Designing a minibinder against 8-oxo-dGTP diphosphatase

Our target is 8-oxo-dGTP diphosphatase from Actinomyces naeslundii, with this sequence: MSGSDAVSASRLVVAAAVLDRLERPTTLLCAARSYPPEHAGQFELPGGKVEPAERPEQALARELDEEIGMSARLGPELIPPRGLAVPVPLEGGPGDDAPAWPAMHGFRMRVWLAEPALLGDQGRVGADHLSLEWVSLDPPDRLRRLPWLEADLPIIDALVTALGR

We start from this minibinder: NKEEELEELEKMLKEEYKKQKPILLSHGFPEEKIEEVGKKNYDEIIAIFHDPMFKGFTLEELVEIFRGLFREFIEKNQ

The predicted pose of the binder on its target:
Amino acid sequence: MSGSDAVSASRLVVAAAVLDRLERPTTLLCAARSYPPEHAGQFELPGGKVEPAERPEQALARELDEEIGMSARLGPELIPPRGLAVPVPLEGGPGDDAPAWPAMHGFRMRVWLAEPALLGDQGRVGADHLSLEWVSLDPPDRLRRLPWLEADLPIIDALVTALGR
Amino acid sequence: NKEEELEELEKMLKEEYKKQKPILLSHGFPEEKIEEVGKKNYDEIIAIFHDPMFKGFTLEELVEIFRGLFREFIEKNQ
């Protein structure tokens, strides 16, 4: 009967904006959810929760492998603008040391740019997704019009801005 | 067994709400507001249980998140 308080305080998830390549990217990997029914067909960046004793980058590597079968090289973190940021918690887990995006269900989300470690790896559709789509960043029109989860819209907007598109 | 886990979670949340209600009353919240927040937080945990982004929580961890939502409500509304 124990450390449940630490789990509640951390409430951190991680996600990756997986680009075809970090240098001069042309497409973004967009994942359509398979469940729950109210979100089926909505798009997200792949990711998941950070487990106790896991660093955020370790969690992201694990989640990409589990969800889409991809080994990825992480690039820079996409930091939320100050007005949207959830501050660093006083008692976060290892590596929980940067501001995060507000996420669903009162969670905080940190997002990294990434590229496949193996050039041309497209990922594989697992149980969590209906599809994986590599969507053009230039022009970003279709990307912006995908039915994103509402919480992801500010992240997509920041990504497009950061990439100068 | 996902269905059995959901039934146990629902039972645990209802028992936890019984503990939270008097706490919220002691902070001066009206009963109608407490019921509204209780349902909102309950629905939130059920949504987490079904959300692939958040898979892997134990039922006890989900109940602790539920407790946390009530603490945050109190903090924001005092």
């Amino acid at each position: 009967m124990s450390g449940s308080d630490a789990v509640s305080a951390s409430r951190l998830v991680v996600a990756a904006a997986v680009l075809d390549r970090l240098e001069r990217p042309t497409t973004l990997l967009c994942a359509a959810r398979s469940y729950p029914p109210e979100h089926a067909g909505q798009f997200e960046l792949p990711g998941g929760k950070v487990e106790p004793a896991e660093r955020p980058e370790q969690a992201l590597a694990r989640e990409l492998d589990e969800e889409i079968g991809m080994s990825a090289r992480l690039g820079p973190e996409l930091i939320p603008p100050r007005g949207l940021a959830v501050p660093v918690p006083l008692e976060g887990g290892p590596g929980d040391d940067a501001p995060a995006w507000p996420a669903m269900h009162g969670f905080r989300m940190r997002v990294w740019l990434a590229e496949p470690a193996l050039l041309g790896d497209q990922g594989r559709v697992g149980a969590d997704h209906l599809s994986l789509e590599w969507v053009s960043l230039d022009p970003p029109d279709r990307l912006r019009r995908l039915p994103w989860l509402e919480a992801d819209l500010p992240i997509i907007d920041a990504l497009v801005t950061a990439l100068g598109r | 067994n996902k269905e059995e886990e959901l039934e146990e979670l629902e039972k645990m949340l209802k028992e936890e709400y019984k503990k939270q209600k008097p706490i919220l009353l002691s902070h001066g919240f009206p009963e109608e507001k407490i019921e509204e927040v209780g349902k909102k937080n309950y629905d939130e945990i059920i949504a987490i249980f079904h959300d692939p982004m958040f898979k892997g929580f134990t039922l006890e961890e989900l109940v602790e998140i539920f407790r946390g939502l009530f603490r945050e409500f109190i903090e924001k509304n005092q």

Every structure and binding outcome here comes from computation, and none has been measured.

If F57->L is introduced into the binder, binding to the target is predicted to weaken. In the starting design, our baseline, this loop phenylalanine rests against the target's V7, K49 and F107. Leucine keeps only K49, and the binder's D51 also loses its hydrogen bond to target H105. A broad ring probably spans this surface better than leucine can, so we keep F57.

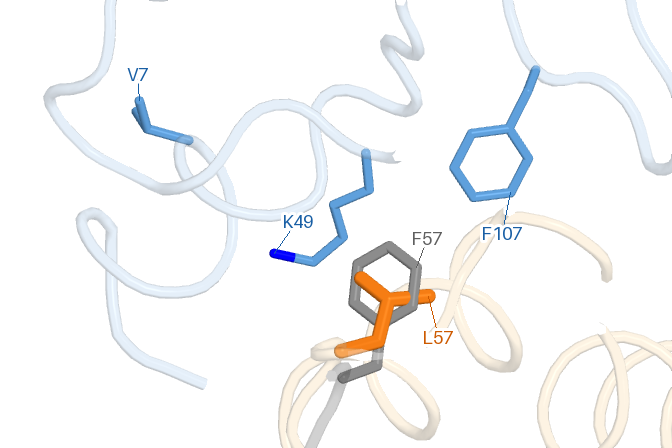
F57->L, with the old side chain in gray, the new one in orange, and target residues V7, K49 and F107 in blue. Only one of the repeated predictions is pictured each time, with dashes for its possible hydrogen bonds; some don't hold up in repeat predictions, and the text doesn't count them.

If we introduce I48->Y, what we see is much looser predicted binding. I48, on the binder's second helix, sits against target H105 and F107. The mutant cannot be placed reliably on the target, so we can only infer that tyrosine is too bulky for the space. The baseline stands.

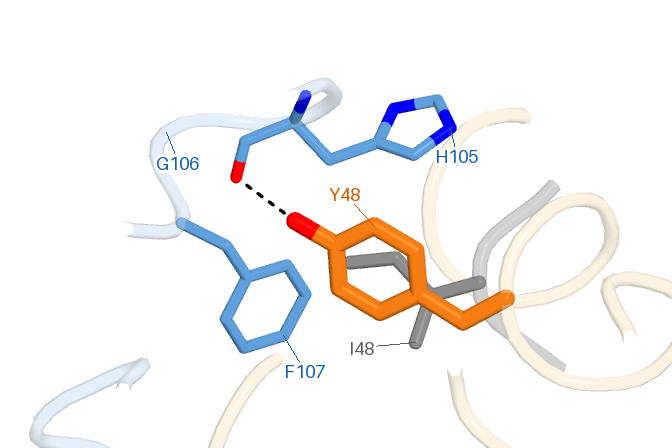
I48->Y beside target H105, G106 and F107.

For modelled binding, G56->Y is strongly detrimental. This loop glycine only grazes target K49, yet with tyrosine there is no dependable bound structure. Perhaps the loop needs glycine's backbone freedom, or has no room for a ring. We leave the glycine in place.

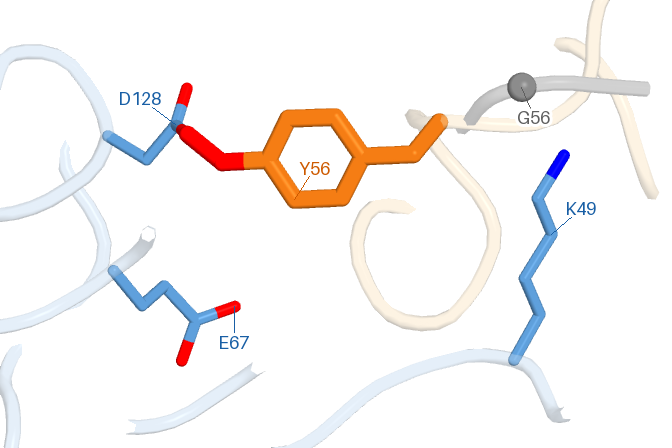
G56->Y with target K49, E67 and D128.

If D51->S goes into the same loop, binding is expected to weaken sharply. The aspartate forms a salt bridge with target R33 and a hydrogen bond to target H105. Serine is shorter and uncharged, and losing that charge pair may be why the mutant finds no convincing position. We keep D51.

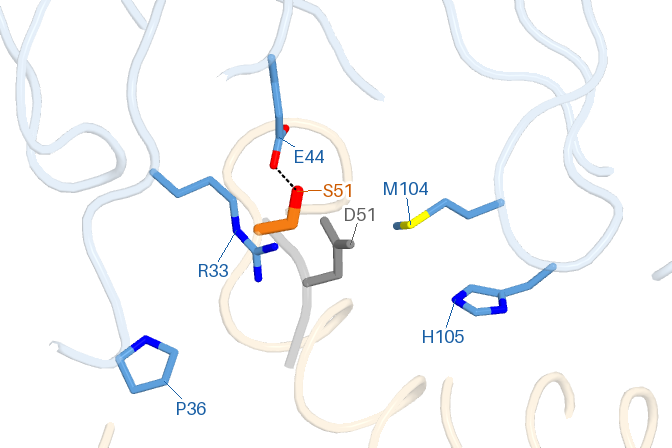
D51->S among target R33, P36, E44, M104 and H105.

With F54->D, we see far looser binding in the prediction. F54 reaches from the binder's loop to target V13, H105 and F107. Aspartate would remove the ring and put a charge on a largely nonpolar patch, a likely reason that no trustworthy complex emerges. The baseline is unchanged.

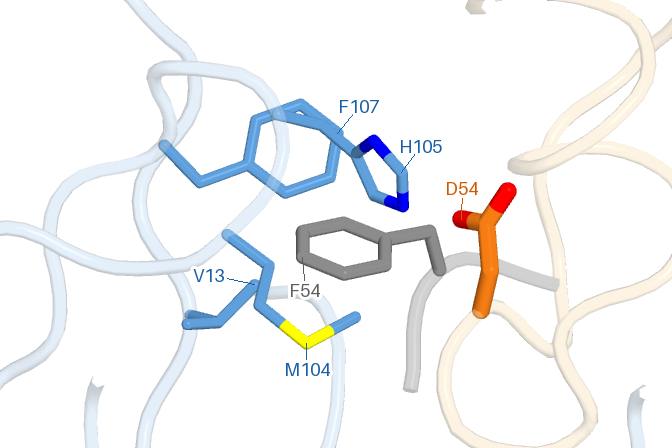
F54->D with target V13, M104, H105 and F107.

For predicted binding, E64->K/R71->A is neutral. Both positions lie on the binder's third helix. E64 touches target S4, D5 and S8, with its negative charge close to that of D5, while R71 just brushes S8. Neither replacement makes a lasting contact. Relief of repulsion may offset the lost packing, or this edge may matter little. We carry neither forward.

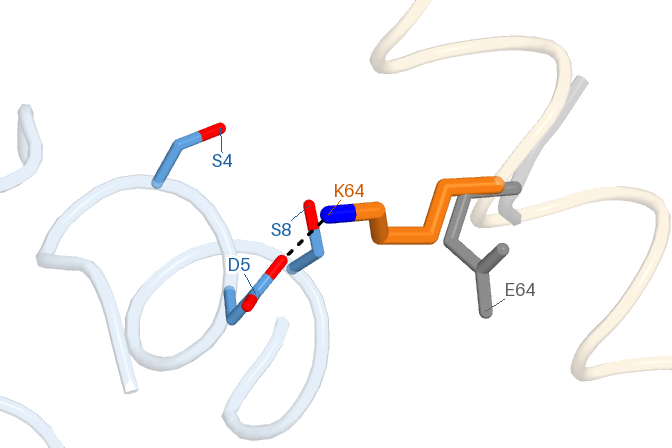
E64->K near target S4, D5 and S8.

If I48->H/F57->A is introduced, computed binding falls steeply, and the baseline stays. Both original side chains lean on target F107, with I48 also meeting target H105 and F57 meeting target V7 and K49. The mutant has no reliable placement. It plausibly loses nonpolar cover around F107, though we cannot divide the blame between the substitutions.

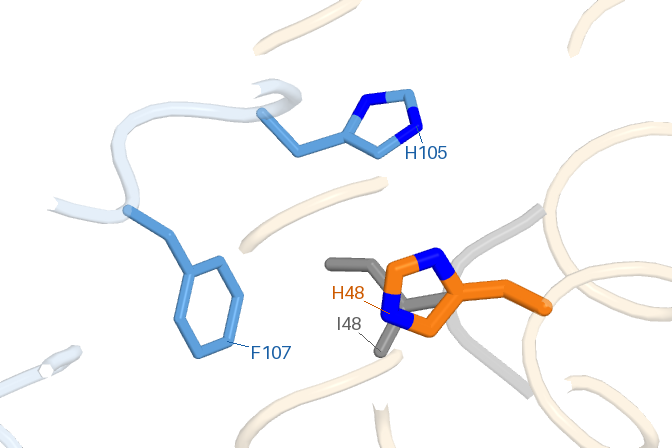
I48->H beside target H105 and F107.

If we introduce F57->Y, what we see is tighter predicted binding. Tyrosine meets the same target residues as phenylalanine, V7, K49 and F107, so the contacts do not explain the gain. Taken with the leucine result, it suggests that this loop position prefers an aromatic ring. This mutant becomes the baseline.

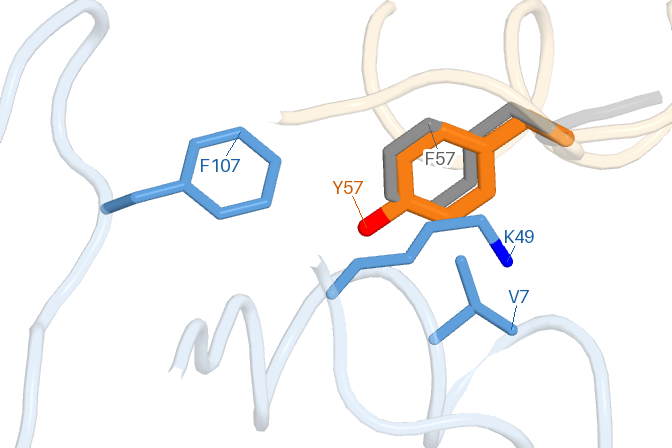
F57->Y with target V7, K49 and F107.

For modelled binding, F54->H/E64->K is highly detrimental. In the baseline, F54 lies against target V13, H105 and F107, and E64 against target S4 and D5. The mutant gives no credible complex to compare. Since K64 is tolerated alongside A71, suspicion falls on the smaller, more polar ring at 54, but that change is not tested alone. We take neither substitution.

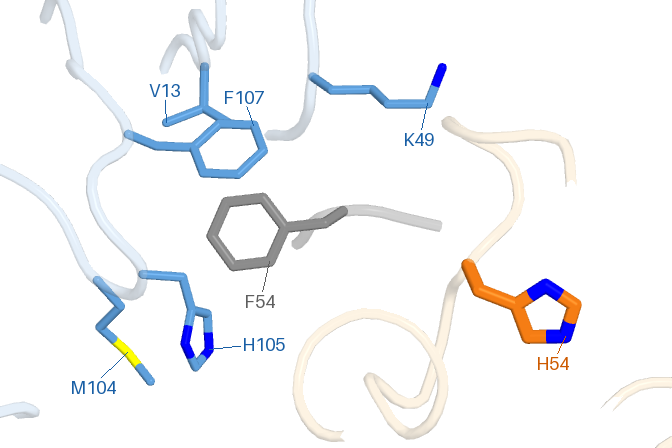
F54->H laid onto the earlier design's pose, with target V13, K49, M104, H105 and F107.

If P52->R/M53->R is introduced into the binder's loop, binding is predicted to improve. Beforehand, P52 touches target R33, Y35 and D128, while M53 lies on target V13, G47 and G48 and shares a backbone hydrogen bond with target K49. Now R52 keeps the proline's neighbors and adds salt bridges to target E44 and E67, plus a hydrogen bond to the backbone of target G47. R53 trades the methionine's contacts for salt bridges to target E44 and D152, a hydrogen bond to the backbone of target L45, and packing against target M109.

The rest of the binder adjusts too. Its D51 gains contact with target P36, its F54 with target M104, and its G56 backbone hydrogen bonds to target K49, while its Y57 and I65 leave target V7. Both arginines come near the positive R33 of the target, but the surrounding acids apparently more than compensate. The pair enters the baseline together.

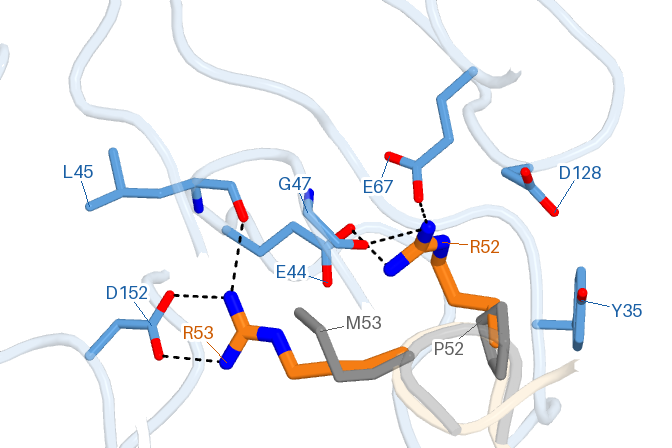
P52->R/M53->R among target Y35, E44, L45, G47, E67, D128 and D152.

When we introduce G68->E, we see tighter computed binding. Glycine at this spot on the third helix hardly reaches target S8. Glutamate forms a salt bridge with target R11, and the binder's I65 picks up target A9. The new charge pair probably helps, as may glutamate's greater tendency to form a helix. E68 joins the baseline.

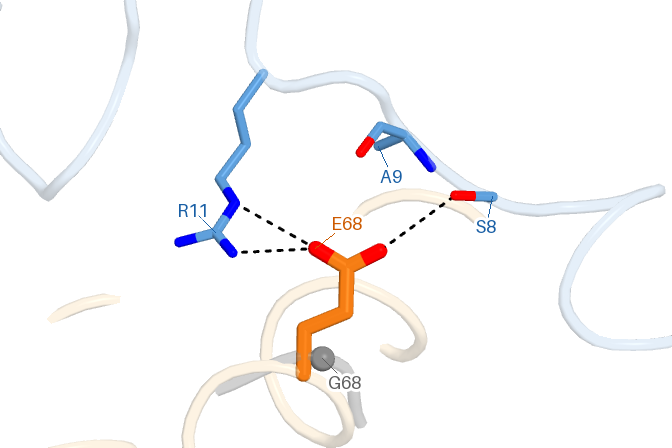
G68->E near target S8, A9 and R11.

For predicted binding, I65->V is detrimental. Isoleucine here on the third helix touches target A9 and R11, whereas valine, one carbon smaller, reaches only R11. That extra reach seems to matter, and we keep I65.

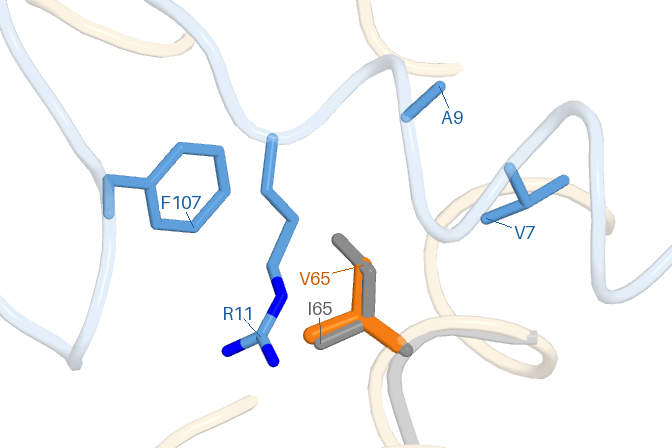
I65->V with target V7, A9, R11 and F107.

If K55->Y/E68->S is introduced, binding is expected to weaken greatly. The loop's K55 gives up a salt bridge with target D128, and the tyrosine merely skims target K49. On the helix, E68 gives up its bridge with target R11, which serine scarcely touches. The binder's R52 also loses packing against target R33 and E44, although its R53 gains a backbone hydrogen bond with target K49. The lost charge pairs are the likely cause, in unknown shares. The baseline holds.

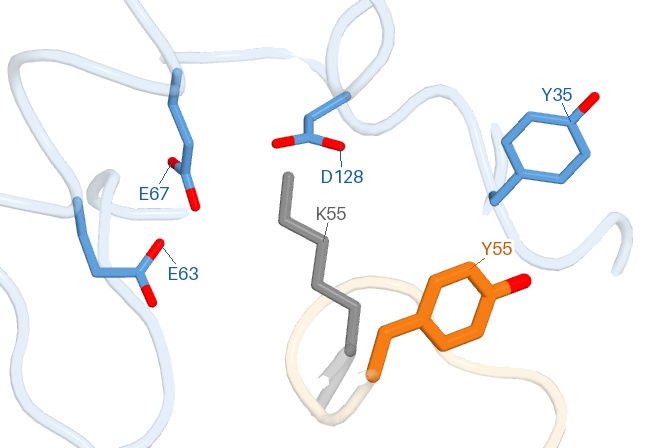
K55->Y with target Y35, E63, E67 and D128.

If we introduce R53->M, restoring the original loop residue, we see much looser modelled binding. Methionine returns to target V13, G47 and G48, and the arginine's links to target E44, D152, L45 and M109 disappear. Because R52 stays, this mutant isolates position 53: in this setting, reaching the acids appears far more valuable than methionine's packing. We retain R53.

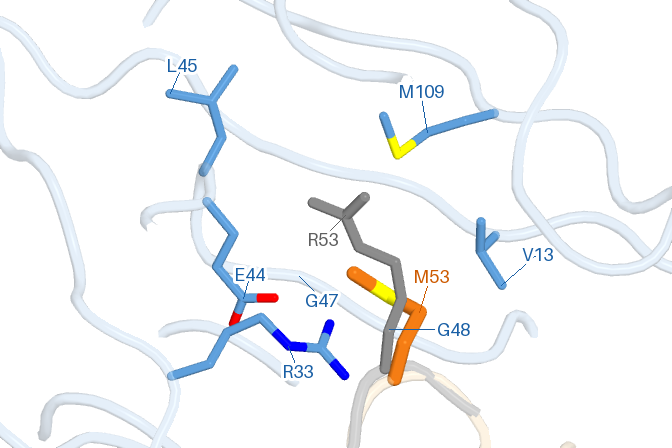
R53->M among target V13, R33, E44, L45, G47, G48 and M109.

For computed binding, E8->K is neutral. Neither side chain at this position on the binder's first helix stays in contact with the target, which is presumably why reversing the charge matters so little. We keep E8.

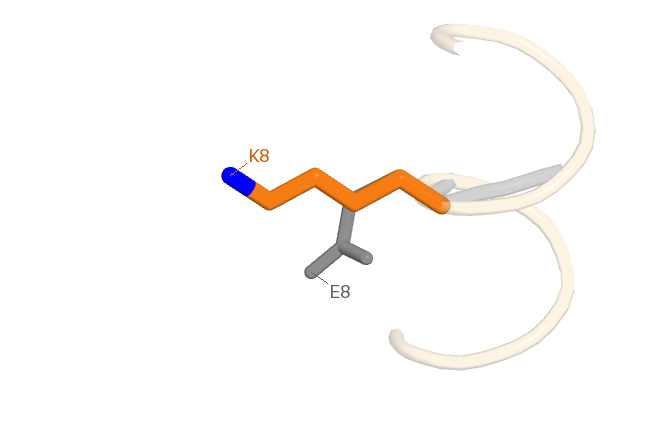
E8->K, with no target residue close enough to be drawn.

The best design overall therefore carries P52->R/M53->R/F57->Y/G68->E. It is predicted to bind far better than the start, and its interface is modelled with confidence. Here is its sequence: NKEEELEELEKMLKEEYKKQKPILLSHGFPEEKIEEVGKKNYDEIIAIFHDRRFKGYTLEELVEIFRELFREFIEKNQ

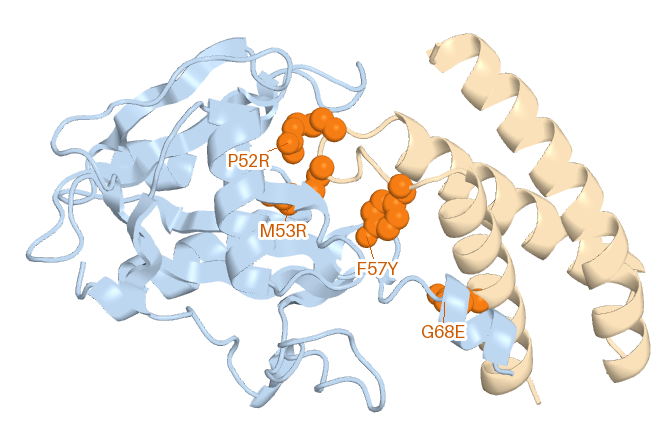
The whole final complex, with the target in pale blue, the binder in pale orange, and the side chains that differ from the start as orange spheres.

So what does this target want from a binder? The predictions favor a loop, from 51 to 57, that matches the target's charges. Arginines at 52 and 53 reach the acidic cluster of target E44, E67, D128 and D152, with the clearest evidence for R53. Beside them, aspartate at 51 pairs with target R33, and lysine at 55 with target D128.

They also favor well-fitted packing around target F107, from isoleucine at 48, phenylalanine at 54 and an aromatic ring, preferably tyrosine, at 57. On the third helix, they favor isoleucine at 65 against target A9 and R11, and glutamate at 68 paired with that same arginine. The binder's E72 also pairs with target R11, and its E44 hydrogen bonds to target H105, though neither is tested here.

The changes to avoid, as far as these predictions go, are a bulky ring at 48 or 56, a charged or polar residue at 54, smaller side chains at 57 or 65, and substitutions that give up the loop's salt bridges.